# Side-chain swaps in a minibinder against an Ignavibacteria ester cyclase

The target was an ester cyclase from Ignavibacteria bacterium.

Target sequence: MSPANIIEEFLIAIEQRNFTKAEDLLSNSFKVTGVAPDTLDASGFMSIHRALGNGIPDFRFNYEFLKEKGGAVNVRFHITGTHTKSMPAPYAGLRTIAPTNKSVNMPDEQVEFTVRDNKIQKLQVTHVEGGGLPGLLKQIGVDLRVEA

Starting minibinder: SMVKLLKFLVFAIMTIGDEKELDQLYETIKRLLPRALRNADSEEERKELEQIAKKGEKDYAEQKRQLQA

Modelled complex:
């Protein structure tokens, strides 16, 4: 199975909130950078996406595959959705966020997946203005300066 | 916890595209950090807060430079 097909299956599983399926496509040593302050493992990454999926049932990556070389695959995300449900704290240190009914339309985000042996080994998100979890929270009205 | 909140605020620095918003975020970090240091329960927590402060200062300076370019 091609690296791109594995990645697409993974992203669709997350969009469908089939987190067991998504986690099965990750290697035991899976790591993520650029999503949260810490490097995350599979459990940490799924926990964030469970929270986002709870709050934004229509969450979509709107992914576009760009470049693939030797198991490294560059993908562009354009995350969209509407915050219609209670969102559990997506990161420790934050609070549960009551439904805001605000739409999320994130900037294009560059993501690099590393695939080996039909498992996703690594996911690296490049920061952009208005991107990441801070950018998403800002779009639904969370003011990080008043969080305590 | 205050440590986790401060880590998240520092992480957010690189996502800010407006200089005024960046300055306001960094002022919030600078206000919270001394309080967190006073209330630290251990040397390990104090050391972690010092690392957060150092990263925040570095990232703020870098992002400020980029926005002014």
């Amino acid at each position: 199975m091609s690296p791109a097909n594995i990645i697409e299956e993974f992203l669709i599983a997350i969009e469908q909130r089939n987190f067991t399926k998504a986690e099965d496509l990750l290697s035991n040593s899976f790591k993520v950078t650029g999503v949260a302050p810490d490097t995350l493992d599979a459990s940490g990454f799924m926990s964030i996406h469970r929270a986002l999926g709870n709050g934004i049932p229509d969450f979509r990556f709107n992914y576009e595959f760009l470049k693939e070389k030797g198991g490294a695959v560059n993908v562009r995300f354009h995350i969209t959705g509407t915050h219609t449900k209670s969102m559990p704290a997506p990161y420790a240190g934050l609070r549960t966020i009551a439904p805001t009914n605000k739409s999320v339309n994130m900037p294009d985000e560059q993501v690099e997946f590393t695939v080996r042996d039909n498992k996703i080994q690594k996911l690296q998100v490049t920061h952009v203005e208005g991107g990441g979890l801070p950018g998403l929270l800002k779009q639904i009205g969370v003011d990080l300066r008043v969080e305590a | 916890s205050m440590v986790k909140l401060l880590k998240f605020l520092v992480f957010a620095i690189m996502t800010i595209g407006d200089e005024k918003e960046l300055d306001q975020l960094y002022e919030t970090i600078k206000r919270l950090l001394p309080r967190a240091l006073r209330n630290a329960d251990s040397e390990e927590e104090r050391k972690e807060l010092e690392q957060i402060a150092k990263k925040g200062e570095k990232d703020y300076a870098e992002q400020k430079r980029q926005l002014q370019a």

The structures were computed, not measured, so every effect on binding is a prediction.

1. The first mutant combined M14P, Q24E and R38K, and was predicted to improve binding. In the binder's second helix, Gln24 had hydrogen-bonded to target Arg145; negatively charged Glu24 formed a salt bridge instead, a plausible but unisolated source of the gain. In the first helix, Pro14 kept methionine's contact with target His127, which binder Phe11 now reached too. Position 38 made no lasting contact either way. This became the parent sequence.

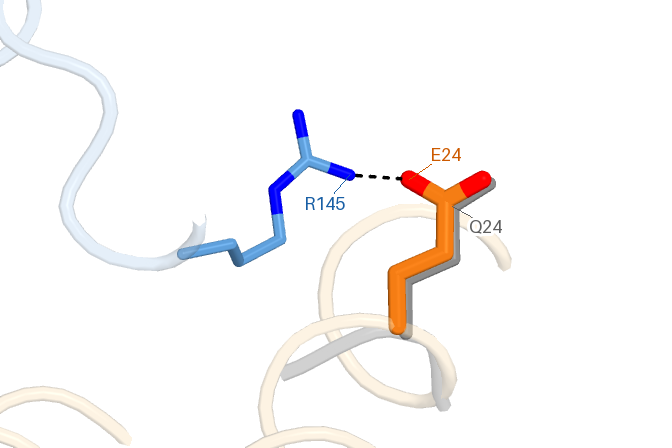
Q24E beside target Arg145, with the old side chain gray, the new one orange and target residues blue. In every panel, a dashed line is a polar contact in that particular model; a bond that most other predictions lack is treated as absent in the text.

2. Together, L5M, F11L and A12I were predicted to impair binding greatly. The mutant could not be placed reliably on the target. In the parent sequence, Leu5 touched target Ala148, Phe11 covered the target's Gly34–Pro37 loop, His127 and Pro134, and Ala12 also met Pro134. Losing the ring or crowding position 12 may have spoiled that fit.

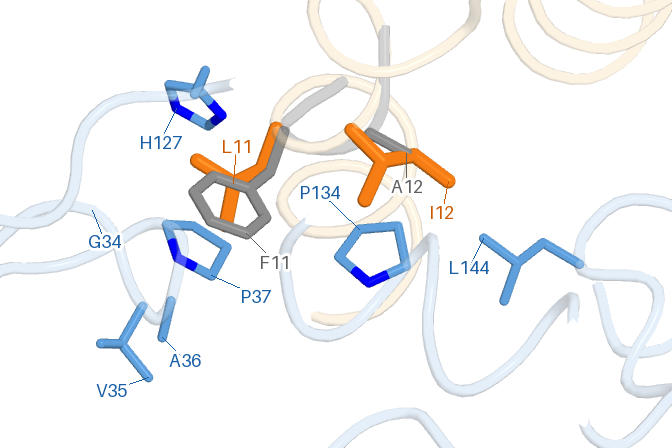
F11L and A12I laid onto the earlier pose, near target Gly34–Pro37, His127 and Pro134.

3. A large impairment of binding was predicted for A12E with E21V. Glu12 left target Pro134 and hydrogen-bonded to target His127, while Val21, in the second helix, gave up the salt bridge to target Lys138. The binder shifted, and its Phe8 lost target Tyr91. The new hydrogen bond apparently did not repay these losses.

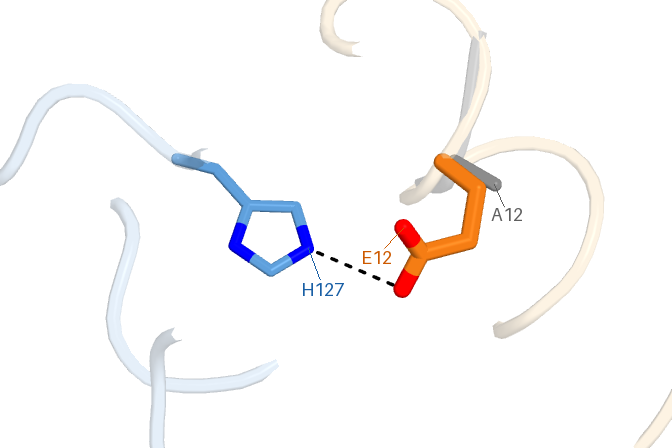
A12E near target His127, with the old binder laid onto the new pose.

4. F11Y plus A12M was predicted to impair binding severely. No dependable binding position emerged. Both swaps enlarged binder residues that had rested against target Pro134, and tyrosine added a polar hydroxyl, so crowding was a possible cause.

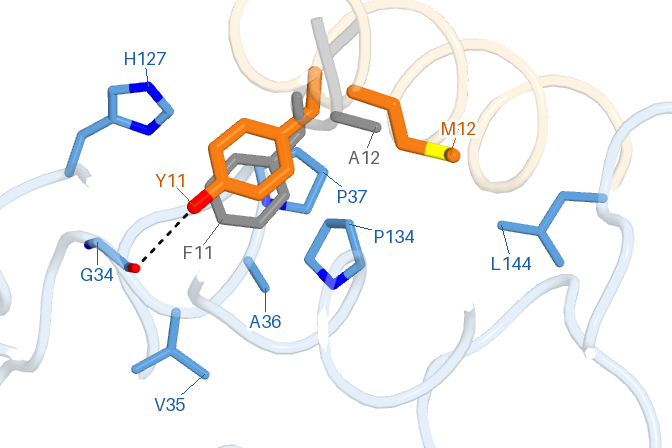
F11Y and A12M near target Gly34–Pro37, His127 and Pro134.

5. With K4P and E57K, binding was predicted to improve. Binder Lys4 had touched target Tyr91 and Ala92, whereas Pro4 touched only Ala92. Position 57, in the third helix, had no lasting contact before or after. Proline is often tolerated in a helix's first turn, but the contacts did not explain the gain. Both swaps entered the parent sequence.

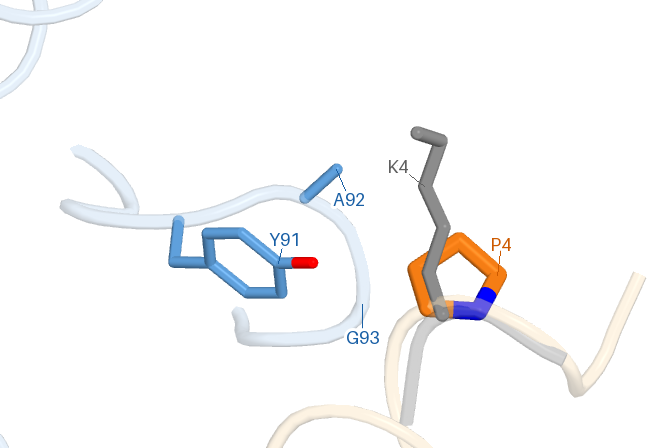
K4P beside target Tyr91, Ala92 and Gly93.

6. The combination F11A, E21V and L25A was predicted to impair binding heavily, and its placement was uncertain. It removed the binder's ring over the Gly34–Pro37 loop, the charge paired with target Lys138, and a leucine that only grazed target Arg145. The first two looked the likelier costs.

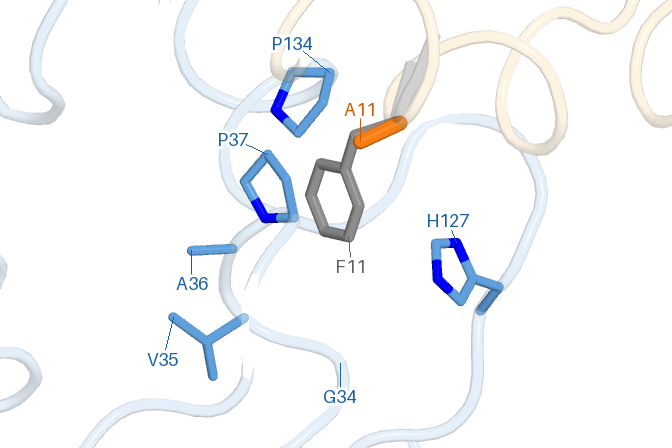
F11A laid onto the earlier pose, near target Gly34–Pro37, His127 and Pro134.

7. L9K alone was predicted to improve binding. In the first helix, Leu9 had lain against target Leu144; Lys9 instead hydrogen-bonded to the backbone of Leu144 and Val146. Its long, amine-tipped chain probably suited the free carbonyls of that loop. Binder Leu25 now met Leu144, Leu5 gained target Gly93 and Glu21 gained target Arg145, although Leu32 lost target Ala148. Lys9 was carried forward.

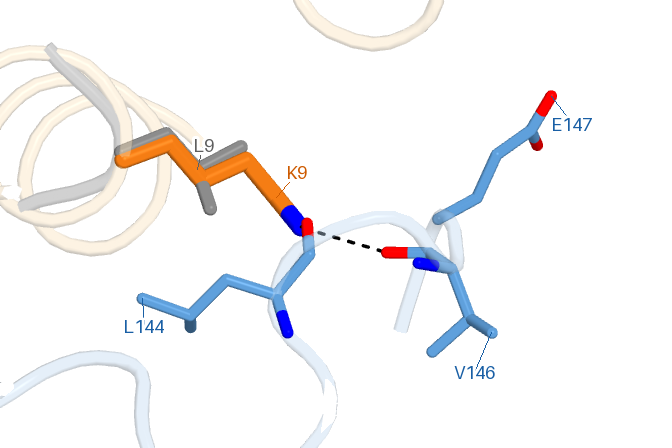
L9K with target Leu144, Val146 and Glu147.

8. Pairing F8W with A12R was predicted to impair binding sharply. The model gave no trustworthy arrangement. Binder Phe8 had filled a hydrophobic pocket formed by target Pro37, Tyr91, Leu94, Leu133, Pro134, Leu137 and Leu144. Tryptophan may have been too large for it, or arginine too large for Ala12's place against Pro134.

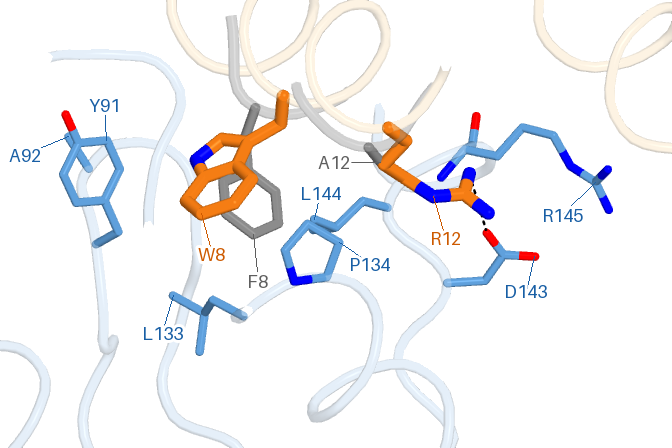
F8W and A12R near target Tyr91, Leu133, Pro134 and Leu144.

9. For P4L with E24K, the prediction was greatly impaired binding. The complex was too uncertain to read contacts from. Leucine replaced the proline beside target Ala92, and lysine put a positive charge where Glu24 had paired with target Arg145. Repulsion was a reasonable, though unisolated, explanation.

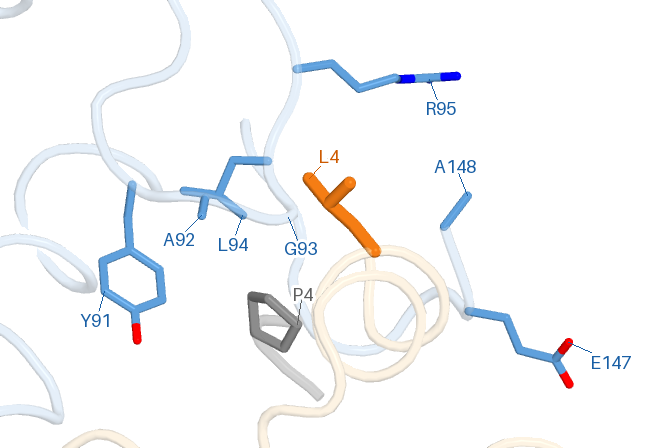
P4L laid onto the earlier pose, near target Tyr91–Arg95.

10. F8M, E21R and E24N were jointly predicted to impair binding markedly. Met8 stayed in the pocket but no longer reached target Leu94 or Leu137. Arg21 brought a like charge close to target Lys138, and neutral Asn24 only brushed target Arg145. The pocket was less well filled and both salt bridges were gone, so any of these could have contributed.

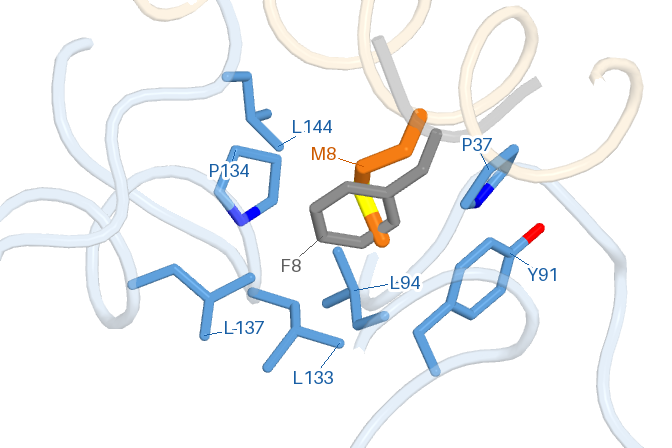
F8M among target Pro37, Tyr91, Leu94, Leu133, Pro134, Leu137 and Leu144.

11. By itself, F11L was predicted to impair binding. Leu11 kept target Ala36, Pro37 and Pro134 but fell short of Gly34 and Val35. Binder Phe8 also lost Pro37, while Lys9 gained side-chain contact with target Leu144. Hydrophobicity alone seemed insufficient here: the broad, flat ring covered more of the loop.

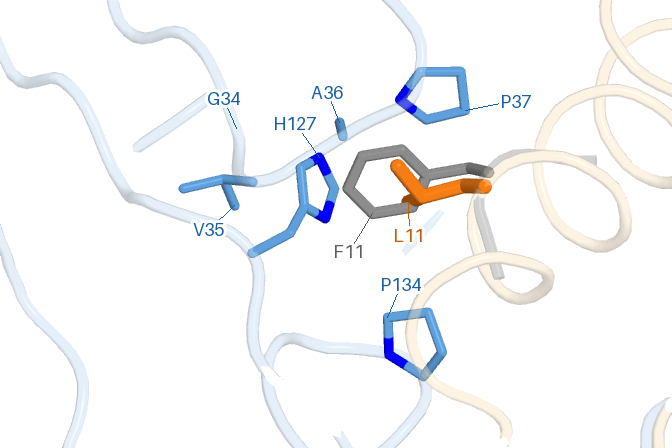
F11L against target Gly34–Pro37, His127 and Pro134.

12. Binding was predicted to be impaired by L5Y with R31M. Tyr5 kept leucine's contacts with target Gly93 and Ala148, added Leu94 and Glu147, and hydrogen-bonded to the backbone of Val146 through Ala148. In the second helix, Met31 still touched target Glu147 but could not keep arginine's salt bridge, and binder Thr28 lost Glu147. More contacts at position 5 had not made a better design.

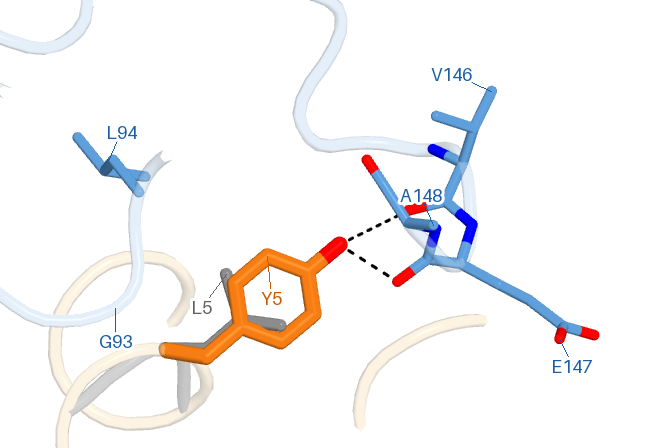
L5Y with target Gly93, Leu94 and Val146–Ala148.

13. P4K, R31D and R35Q were predicted to leave binding essentially unchanged. Lys4 regained target Tyr91, while Asp31 and Gln35 both gave up salt bridges to target Glu147. Binder Thr28 and Leu32 also left Glu147, but Leu5 reached it, and Lys9 traded the backbone of Val146 for that of Glu147. Those bridges thus appeared dispensable, so losing one was an unconvincing explanation for the previous mutant. The parent sequence was retained.

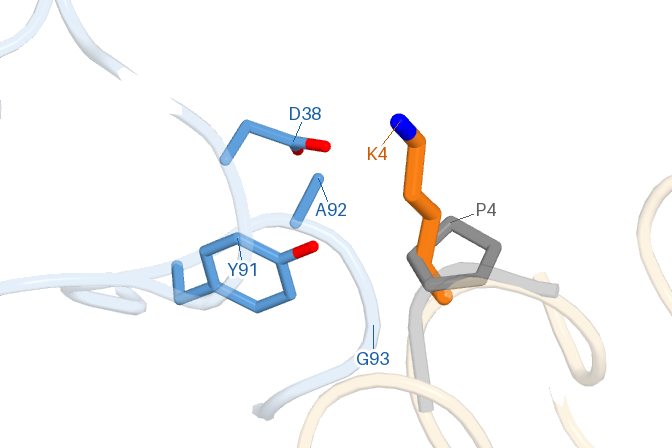
P4K near target Asp38 and Tyr91–Gly93.

14. L5K with T28R was predicted to impair binding drastically, leaving no credible placement. Leu5 had sat against target Gly93 and Ala148. Thr28, in the second helix, had touched target Arg145 and Glu147 and hydrogen-bonded to the Arg145 backbone. Long, positive side chains may have fitted these spots poorly, particularly beside a target arginine.

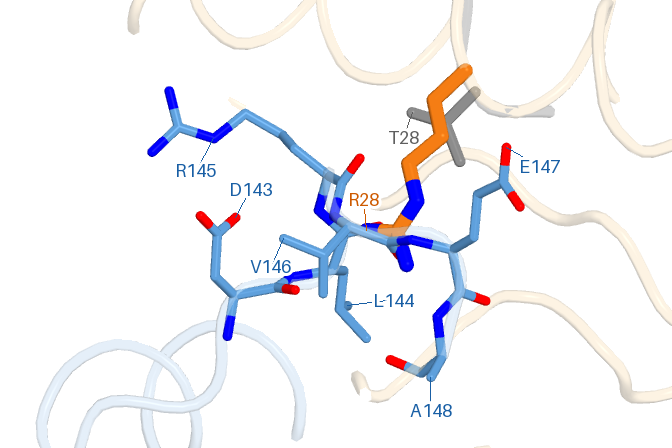
T28R laid onto the earlier pose, near target Asp143–Ala148.

15. Severely impaired binding was predicted for P4W, A12V and L25Q. The binder's position on the target was unresolved. The swaps added bulk beside target Ala92 and Pro134, and put a polar amide where Leu25 had met target Leu144. Every mutant replacing Ala12 had fared badly, hinting at limited room, though each carried other swaps.

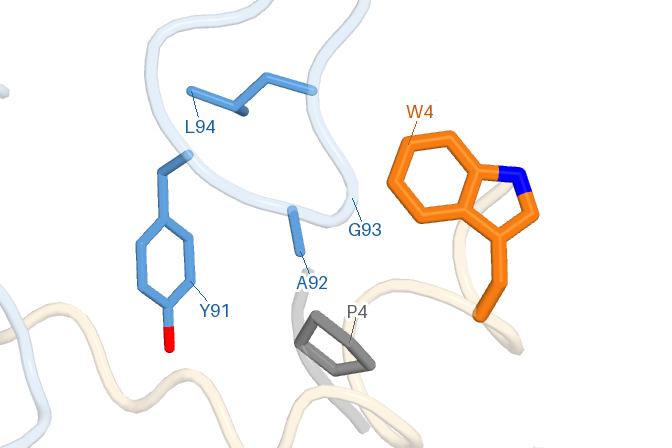
P4W laid onto the earlier pose, near target Tyr91–Leu94.

16. P4V and F8Y together were predicted to impair binding greatly. Val4 touched target Tyr91 as well as Ala92, as lysine had, and binder Lys7 lay against target Asp38. Tyr8 met target Ala36, Pro37 and Tyr91 but lost Leu94, Leu133, Pro134, Leu137 and Leu144. Its hydroxyl was probably unwelcome in that nonpolar pocket, making F8Y the likelier cause.

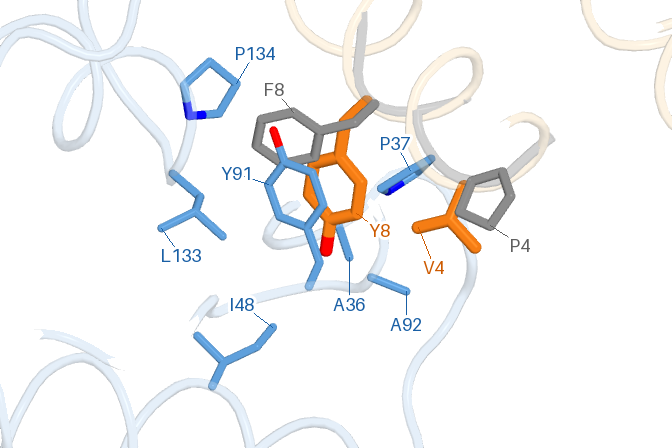
F8Y and P4V near target Ala36, Pro37, Tyr91, Ala92, Leu133 and Pro134.

17. E24D was predicted to make little difference to binding. The shorter Asp24 preserved both the close contact and the salt bridge with target Arg145, suggesting that charge mattered more than length. The parent sequence kept Glu24.

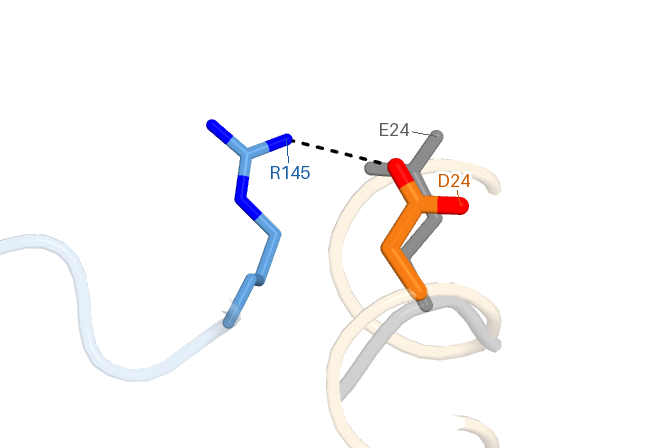
E24D beside target Arg145.

18. The swaps K7W and F8P were predicted to impair binding profoundly. No convincing complex was modelled. Binder Lys7 had touched target Pro37 and formed a salt bridge with target Asp38, which tryptophan could not do. Proline removed the pocket-filling ring and may also have distorted the first helix.

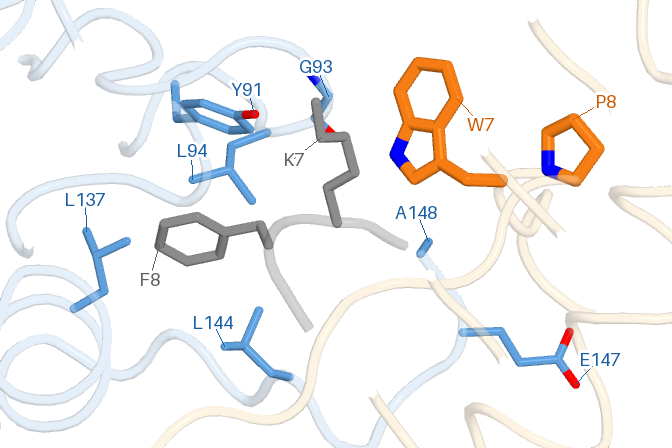
F8P and K7W laid onto the earlier pose, near target Tyr91, Leu94, Leu137 and Leu144.

19. K7E with F11V was predicted to impair binding strongly, and the mutant lacked a reliable placement. Glu7 reversed the charge that had paired with target Asp38, while Val11 offered far less surface than phenylalanine to the target's Gly34–Pro37 loop. Either could have contributed.

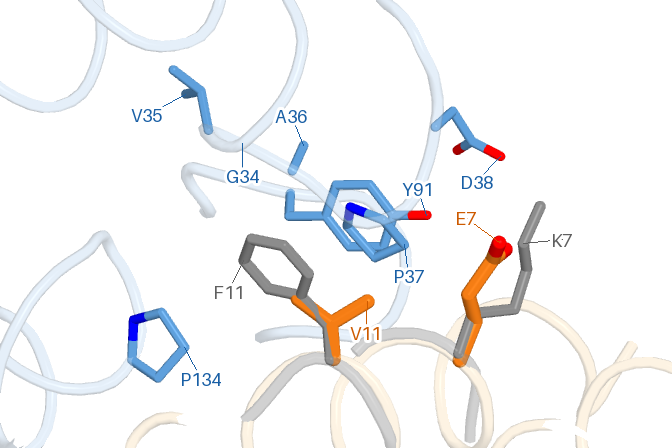
F11V and K7E laid onto the earlier pose, near target Gly34–Asp38 and Pro134.

The best design overall was the seventh mutant, carrying K4P, L9K, M14P, Q24E, R38K and E57K. It was predicted to bind far better than the starting minibinder, with a confidently modelled interface.

Final minibinder: SMVPLLKFKVFAIPTIGDEKELDELYETIKRLLPRALKNADSEEERKELEQIAKKGKKDYAEQKRQLQA

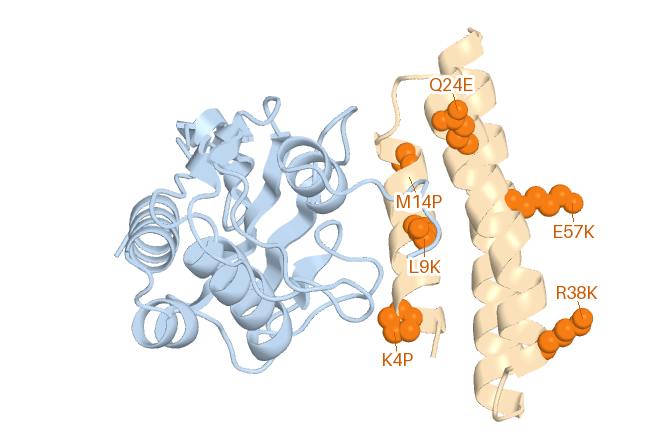
The whole final complex, with the target pale blue, the binder pale orange and side chains that differ from the start as orange spheres.

The predictions favored a first helix with Phe8 in the target's hydrophobic pocket, Phe11 across its Gly34–Pro37 loop and a small Ala12 against its Pro134. Binder Lys9 suited the backbone of target Leu144 and Val146, and Thr15, never varied, held a backbone hydrogen bond to target Gly130. Only positions 9 and 11 had their preferences shown by single swaps; the rest were inferred from combinations.

Around that core, the predictions favored complementary charges: binder Lys7 for target Asp38, Glu21 for target Lys138, and either acid at position 24 for target Arg145. Binder Leu5, Leu25 and Thr28 were best left in place, whereas position 4 accepted proline or lysine and the arginines facing target Glu147 seemed optional. The changes to avoid were replacing either phenylalanine, enlarging Ala12, and removing or reversing the charges at binder positions 7, 21 and 24.